# Designing a minibinder against a bacterial four helix bundle protein

The binder in this tutorial covers a mostly helical surface of a bacterial four helix bundle protein. Along one target helix, hydrophobic side chains give way to a run of lysines and arginine. Neighbouring helices and a polar loop near the N-terminus complete the site.

Target sequence: MIESKNDLRERTTEFALRIVRMYTQLPKTTAAQTLGKQVLRSGTSVGAQFRESQRAKSDADFINKLEGCLQEADETAYWLELLAKAGIVPVQRLEALRKETDEIIAILVTIATKVKKRVGKK

Starting minibinder, 89 residues long: MKYTLNDLFSEIFSDYTDEDGNFDFDAMKESGGLNVYATLYAAFVAGDISEDSSVEEIYETIKENYSDELTDDELELLESYKERLLERQ

Structure prediction before any mutation:
């Protein structure tokens, strides 16, 4: 088992916790709560789907789960962008979280590309 | 004590984490560390290495079977992580 020592598994968990923390600090206005709930769902789903990929029954199943992770991460990036551009959260407060989102996306894309290439050689 | 796949992952990430805990992703990407990490992960998913593989076995597997996925510099980088861990045994 590589759960606690898999940096990406730990990293997506910490990412989810940062999303949760950000959500609890949002204004209680309708716009902030509506957008906040979107980012809460998508942002916490990244790690959840990554954990599902670790239980994949085949390389194809793993790739599908990893692509699901990417979709959730892309969606999270979009909601964070909207929170900033709508002026609901100051840009400076979201800078680190948005950077982490982009880095997680880049890591997942790199892994998916390598796995697809390796599977194609089999 | 033998070092394995998770020790390699930790060693790679430690090179890009400063003393305050800040992670330098751009440095990891530009140095080839990201490609090394992703290649190790692909080998693990494919079953060519496992959690229990020694760092020596991992290096030889990557060198023999994944050399077309890495530049010469990236393979040297992986070797340097292996040697660093072996010096601690």
């Amino acid at each position: 088992m590589i759960e606690s020592k898999n940096d990406l598994r730990e990293r997506t968990t910490e990412f989810a916790l940062r999303i949760v923390r950000m959500y609890t600090q949002l204004p209680k206005t309708t716009a902030a709560q509506t957008l906040g709930k979107q980012v809460l769902r998508s942002g916490t789903s990244v790690g959840a789907q990554f954990r599902e990929s670790q239980r994949a029954k085949s390389d194809a199943d793993f790739i599908n789960k990893l692509e699901g992770c990417l979709q959730e991460a892309d969606e999270t990036a979009y909601w964070l962008e909207l929170l900033a551009k709508a002026g609901i959260v100051p840009v400076q407060r979201l800078e680190a979280l948005r950077k982490e989102t982009d880095e997680i996306i880049a890591i997942l894309v790199t892994i998916a590309t390598k796995v697809k290439k390796r599977v194609g050689k089999k | 004590m033998k070092y394995t796949l998770n020790d390699l992952f930790s060693e790679i990430f430690s090179d890009y984490t400063d003393e305050d805990g800040n992670f330098d992703f751009d440095a990891m990407k530009e140095s080839g560390g990201l490609n090394v990490y992703a290649t190790l992960y692909a080998a693990f998913v494919a079953g060519d290495i496992s959690e229990d593989s020694s760092v020596e076995e991992i290096y030889e597997t990557i060198k023999e079977n994944y050399s077309d996925e890495l530049t010469d510099d990236e393979l040297e980088l992986l070797e340097s992580y292996k040697e660093r861990l072996l010096e601690r045994q």

All structures and outcomes here are computed, and none has been checked by experiment.

In the starting model, binder helix 3 supplies much of the interface. Its L34, A38, Y41, A42 and V45 lie across a patch that includes target I107, T110, I111, K114, V115 and F62. Binder F25 rests on target E103, A106 and I107, while binder F13 and F23 reach target D7 and R11. Binder helix 4 faces the target's basic K114, K117, R118 and K121.

Each trial makes a substitution in the working design, meaning the best design so far, and is judged against it.

## Trial 1: Y66K

What happens when Y66K replaces a tyrosine in binder helix 4 with lysine?

The variant comes out ahead in the prediction and becomes the working design. The tyrosine lies against target R118 and hydrogen bonds to it, whereas the lysine only brings a like charge close. Binder A42 and V45 also lose touch with target V115, and binder E69 loses its salt bridge to target K117. These changes look unfavorable, so the contacts do not explain the gain.

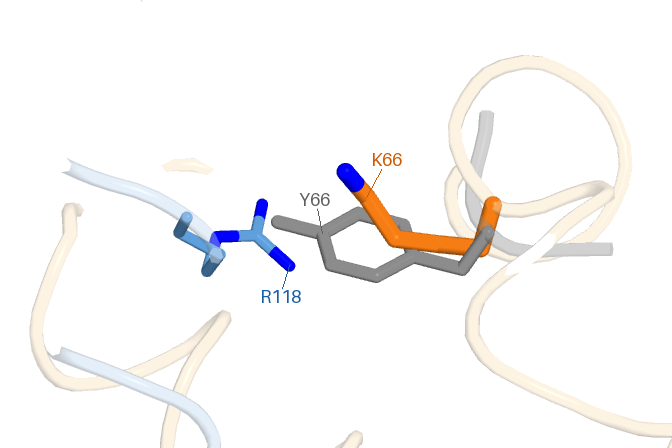
Y66K beside target R118, with the old side chain in gray, the new one in orange and target residues in blue. In every panel, a dashed line is a polar contact in that particular model; the text follows the consensus of the predictions, so the two can differ.

## Trial 2: Y41M

How does Y41M, an exchange of tyrosine for flexible methionine in binder helix 3, affect the design?

The calculation disfavors it, and tyrosine stays. Methionine keeps the contact with target I111 but merely rests against target Q54, where tyrosine makes a hydrogen bond. Binder F13 gains contact with target D7, and binder Y37 with target I107, but in this setting those additions apparently fall short of making up for the tyrosine.

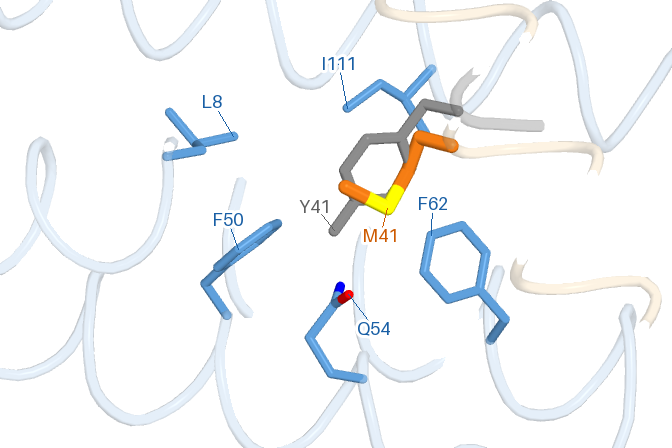
Y41M among target L8, F50, Q54, F62 and I111.

## Trial 3: F9E

What follows when F9E turns a phenylalanine in binder helix 1 into glutamate?

The predicted effect is strongly negative, so the substitution is dropped. Binder F9 has no consistent contact with the target, yet the variant cannot be placed reliably. The ring may support the binder's own fold, a job that a charged side chain would do poorly.

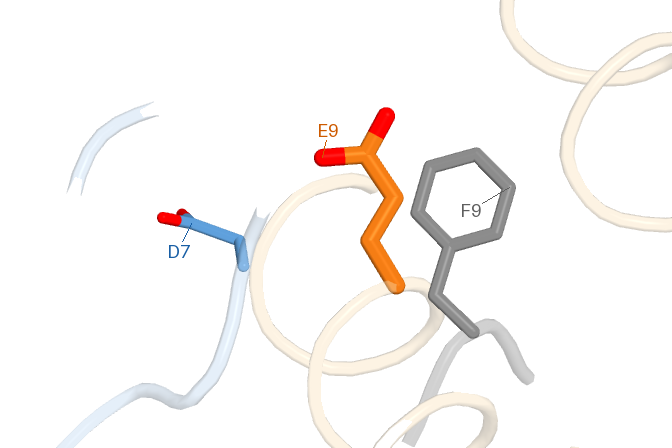
F9E shown with target D7.

## Trial 4: A38V

Does the extra hydrophobic bulk of A38V in binder helix 3 help or hurt?

This variant falls far behind in the prediction and is set aside. Alanine sits against target T110 and I111, and with valine there is no dependable model of the complex. The helices probably approach too closely here to admit a branched side chain.

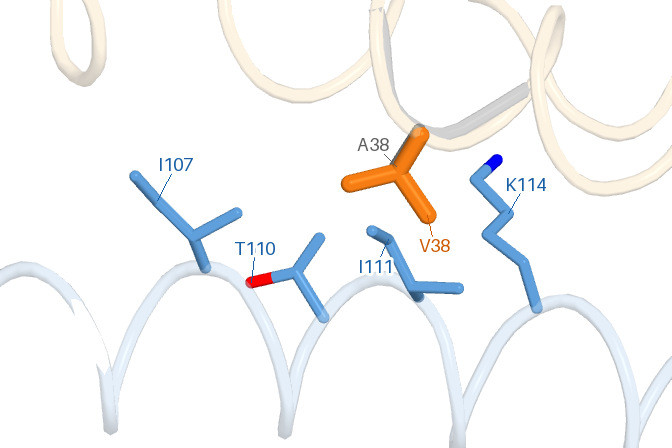
A38V laid onto the earlier design's pose, with target I107, T110, I111 and K114.

## Trial 5: V45A

What does V45A do by trimming a side chain farther along binder helix 3?

Its predicted effect is negative, and valine is retained. Both residues touch target F62, and the variant adds contacts from binder Y37 to target I107 and from binder Y41 to target F50. The pairings alone do not account for the decline, though alanine presumably covers less of the aromatic ring.

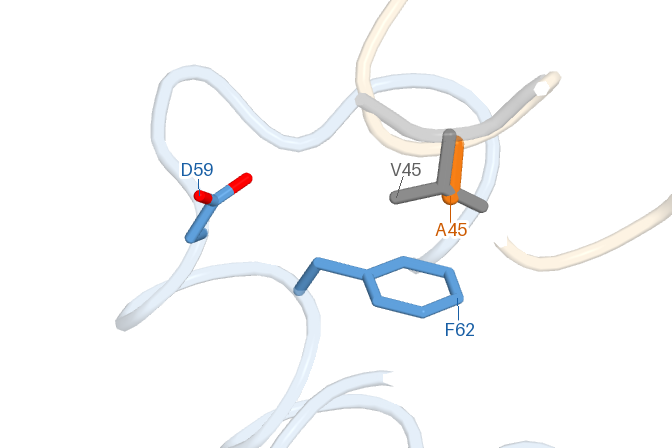
V45A near target D59 and F62.

## Trial 6: A42D

How does the design fare when A42D puts a negative charge into binder helix 3?

The calculation favors it, and A42D joins Y66K in the working design. Alanine touches only target K114. Aspartate also reaches target V115 and R118, forming a salt bridge with the arginine, and an acid plausibly suits this basic stretch. Elsewhere, binder E69 regains its salt bridge to target K117, and binder Y37 picks up target I111 as binder A38 lets go of it.

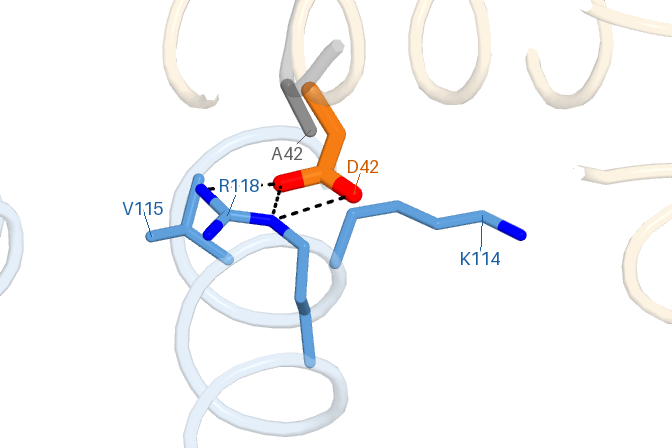
A42D with target K114, V115 and R118.

## Trial 7: F9M

Can methionine stand in for the aromatic ring in binder helix 1, as in F9M?

The variant comes out behind in the prediction, so phenylalanine remains. The ring only grazes target N6, and methionine brushes N6 and D7. Target I111 regains binder A38 and loses binder Y37. As with F9E, the cost may lie within the binder, where a nonpolar replacement would be less disruptive than a charge.

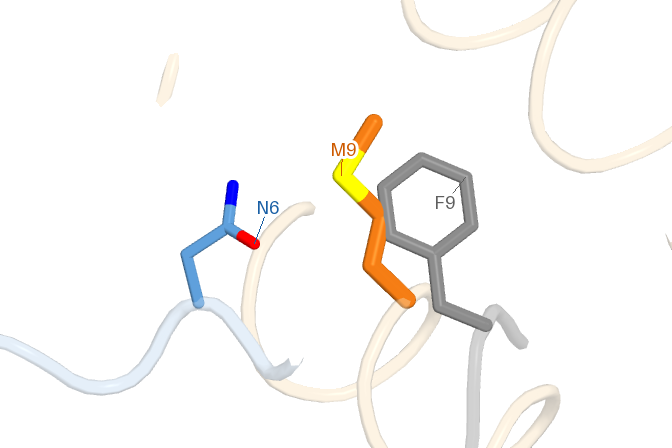
F9M beside target N6.

## Trial 8: D42R

What comes of reversing a charge in binder helix 3 with D42R?

It is heavily disfavored by the calculation and is discarded. Aspartate nestles against target K114, V115 and R118, pairing with the last of these, while the arginine variant finds no convincing placement. A long, positive side chain is probably both crowded and repelled there.

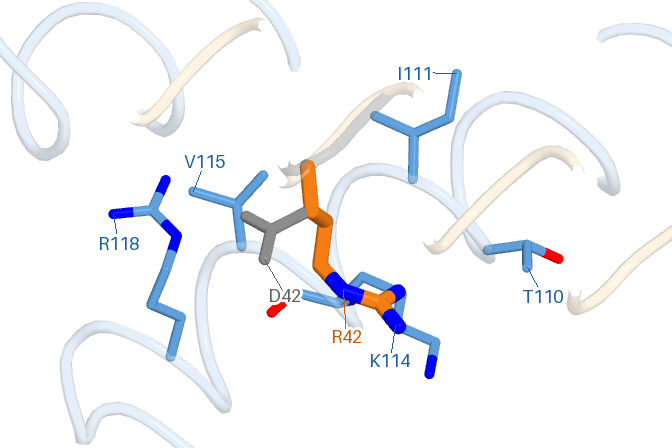
D42R laid onto the earlier design's pose, with target K114, V115 and R118 among the residues drawn.

## Trial 9: D42S

Would a small, neutral, polar residue serve at the same position, as in D42S?

The prediction puts this variant far behind, and aspartate stays. Serine touches target K114 and hydrogen bonds to target R118, but gives up the salt bridge and the packing against V115 and R118. Binder E69 also loses its salt bridge to target K117. A neutral hydrogen bond seems a poor replacement for the charge pair.

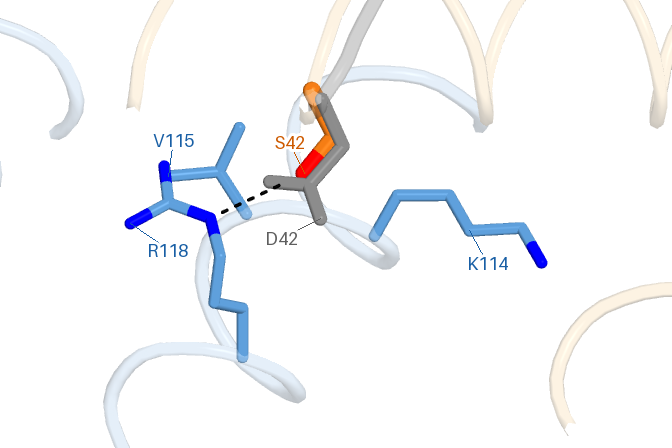
D42S with target K114, V115 and R118.

## Trial 10: V45N

What is the effect of V45N, which brings an amide into binder helix 3?

The predicted effect is large and negative, leaving the working design unchanged. Asparagine meets target F62 just as valine does, so the contacts offer no direct explanation. A likely cost is shielding a polar amide from water against a nonpolar ring.

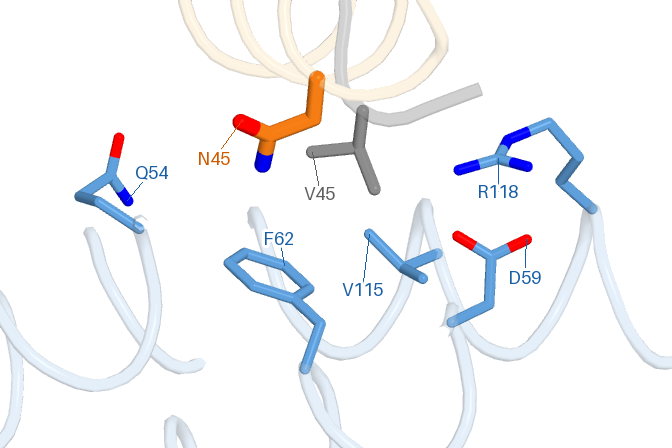
V45N among target Q54, D59, F62, V115 and R118.

## Trial 11: A38Q

How does binder helix 3 take the longer, polar side chain of A38Q?

The calculation strongly disfavors it, and alanine is kept. In the working design, alanine lies against target T110 and K114, whereas the glutamine variant yields no trustworthy arrangement. Valine and glutamine differ in chemistry but are both larger than alanine, which points to a shortage of room.

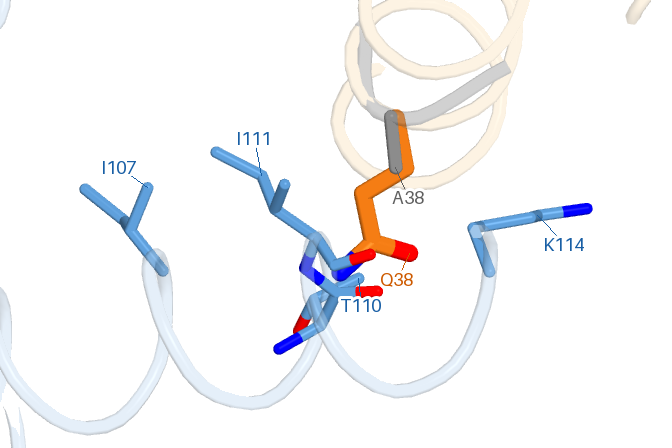
A38Q laid onto the earlier design's pose, with target I107, T110, I111 and K114.

## Trial 12: V45M

Does V45M gain or lose by lengthening a hydrophobic side chain in binder helix 3?

It comes out behind in the prediction and is not carried forward. Methionine preserves the contact with target F62, but binder F25 loses target I107, perhaps because the longer chain shifts the binder. Alongside V45A and V45N, this suggests that both size and nonpolar character matter here.

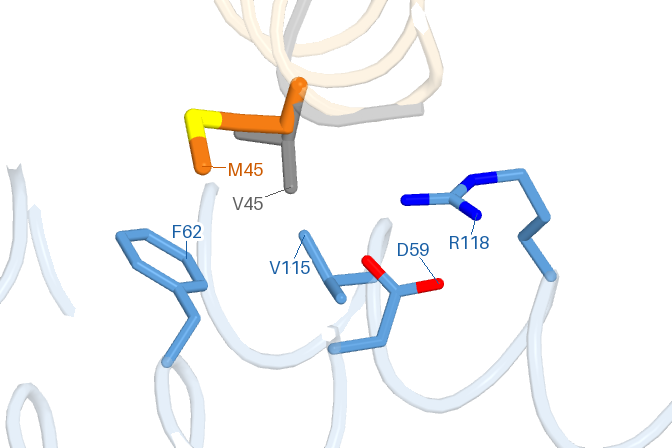
V45M near target D59, F62, V115 and R118.

## Trial 13: F25D

What happens when F25D exchanges a ring for an acid in binder helix 2?

The variant lands far behind in the prediction, and phenylalanine stays. The ring spans target E103, A106 and I107, but with aspartate the binder's position becomes uncertain. The substitution removes hydrophobic cover and would set a negative charge near target E103, and either could contribute.

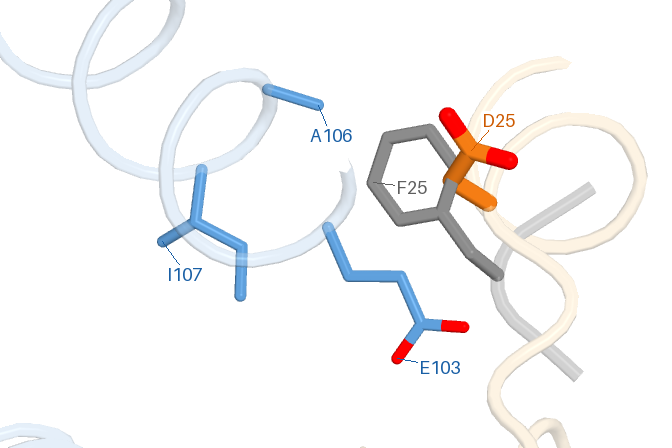
F25D with target E103, A106 and I107.

## Trial 14: D42W

How does a large aromatic residue do in binder helix 3, with D42W?

The predicted effect is sharply negative, so aspartate is retained. Tryptophan still touches target K114, V115 and R118, extends to F62 and D59, and hydrogen bonds to D59. However, the salt bridge is gone, binder A38 loses target K114, and binder A46 and K66 are no longer close to target R118. The wider reach apparently cannot offset the missing charge and disturbed fit.

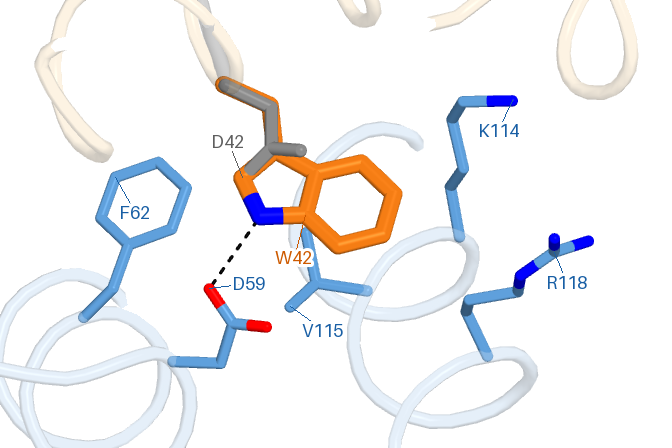
D42W with the old binder laid onto the new pose, showing target D59, F62, K114, V115 and R118.

## Trial 15: Y41M

What does Y41M do now that the working design carries A42D next door?

It comes out far ahead in the prediction and enters the working design. Methionine again touches target Q54 and I111, giving up tyrosine's hydrogen bond to Q54 and its contact with target F62. Binder E69 loses its salt bridge to target K117.

The gains appear in binder helix 1, where D7 forms a salt bridge with target K5, S10 hydrogen bonds to the backbone of target N6, and F13 meets target L8. Only A42D separates this trial from trial 2, so the computed effect of methionine depends on its neighbour. With aspartate holding target R118, the flexible side chain may let the binder settle toward the target's N-terminal loop.

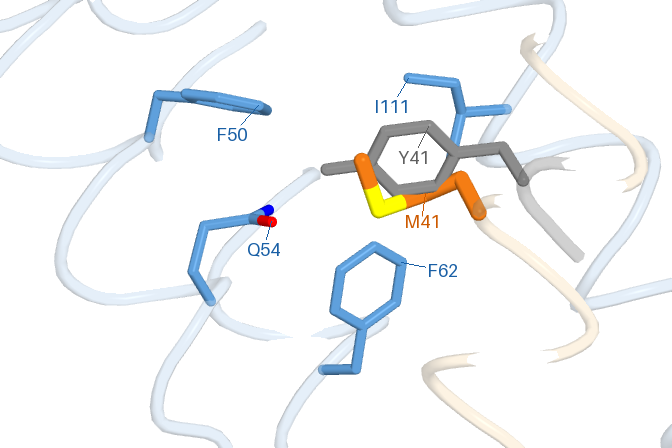
Y41M among target F50, Q54, F62 and I111.

## Trial 16: D42S

With binder M41 in place, how does D42S fare?

The calculation again disfavors it by a wide margin, and aspartate remains. Serine hydrogen bonds with target R118, including through backbone, but lacks aspartate's salt bridge and packing. The new contacts from binder helix 1 to target K5, N6 and L8 also disappear, supporting the idea that binder M41 and D42 position it together.

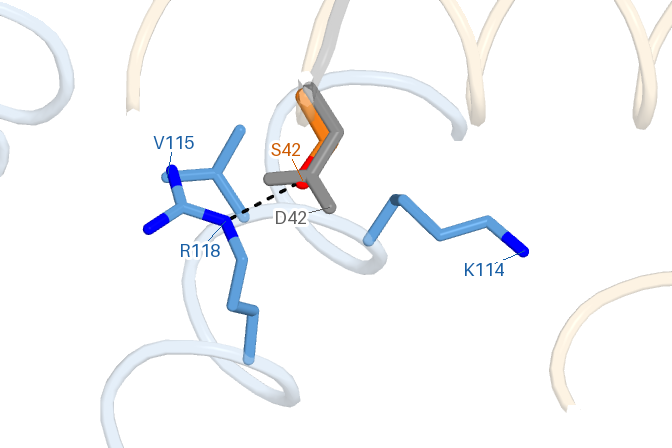
D42S beside target K114, V115 and R118.

## Trial 17: F13Y

What difference does the added hydroxyl of F13Y make in binder helix 1?

The variant finishes far behind in the prediction and is dropped. Tyrosine keeps phenylalanine's contacts with target N6 and D7 but trades L8 for R11, to which it hydrogen bonds. Binder Y37 leaves target I107 and hydrogen bonds to the backbone of target L8. At target K114, binder T39 gains packing while binder E69 loses a backbone hydrogen bond. The new polar interactions may come at the expense of more useful hydrophobic ones.

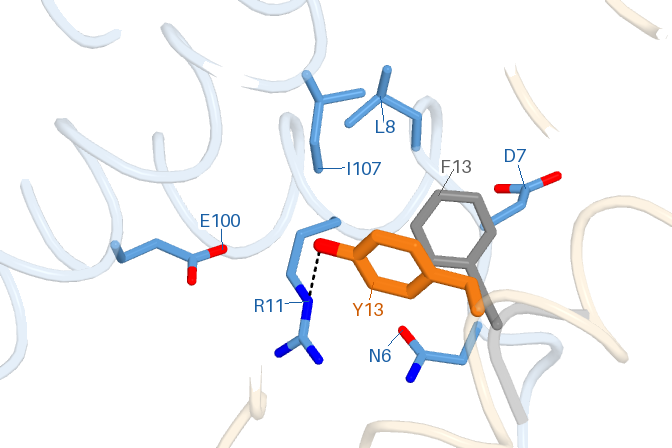
F13Y with target N6, D7, L8, R11, E100 and I107.

## The design with Y41M+A42D+Y66K

The best design overall carries Y41M+A42D+Y66K. It comes out far ahead of the start in the prediction, and its interface is modelled with confidence.

Final sequence: MKYTLNDLFSEIFSDYTDEDGNFDFDAMKESGGLNVYATLMDAFVAGDISEDSSVEEIYETIKENKSDELTDDELELLESYKERLLERQ

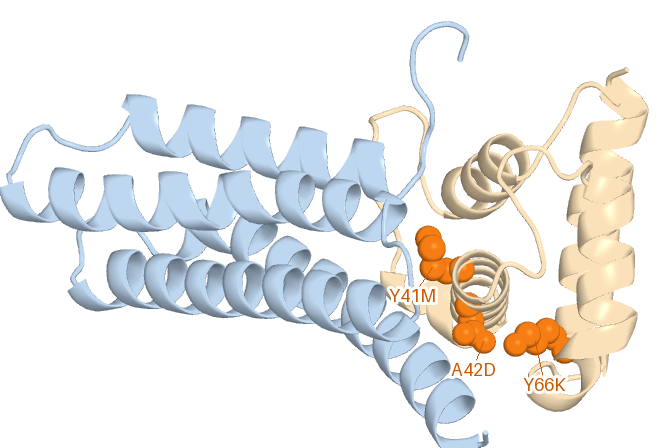
The whole final complex, with the target in pale blue, the binder in pale orange and the side chains of Y41M+A42D+Y66K as orange spheres.

## What this target wants from a binder

The predictions favor a helix fitted closely against target I107, T110, I111 and K114, with a small alanine at binder position 38. They favor aspartate at binder position 42 to pair with target R118, and a compact, nonpolar valine at 45 against target F62. Methionine at binder position 41 is preferred over tyrosine only once that aspartate is present. Lysine at 66 is also favored, for reasons the contacts leave unclear.

Around this helix, the calculation prefers phenylalanine at binder position 25 over target A106 and I107, at 13 beside target L8, and at 9, where it may support the binder's fold. It argues against extra bulk at 38, a neutral or positive residue at 42, a polar or differently sized one at 45, acids at 9 or 25, and a hydroxyl on the ring at 13.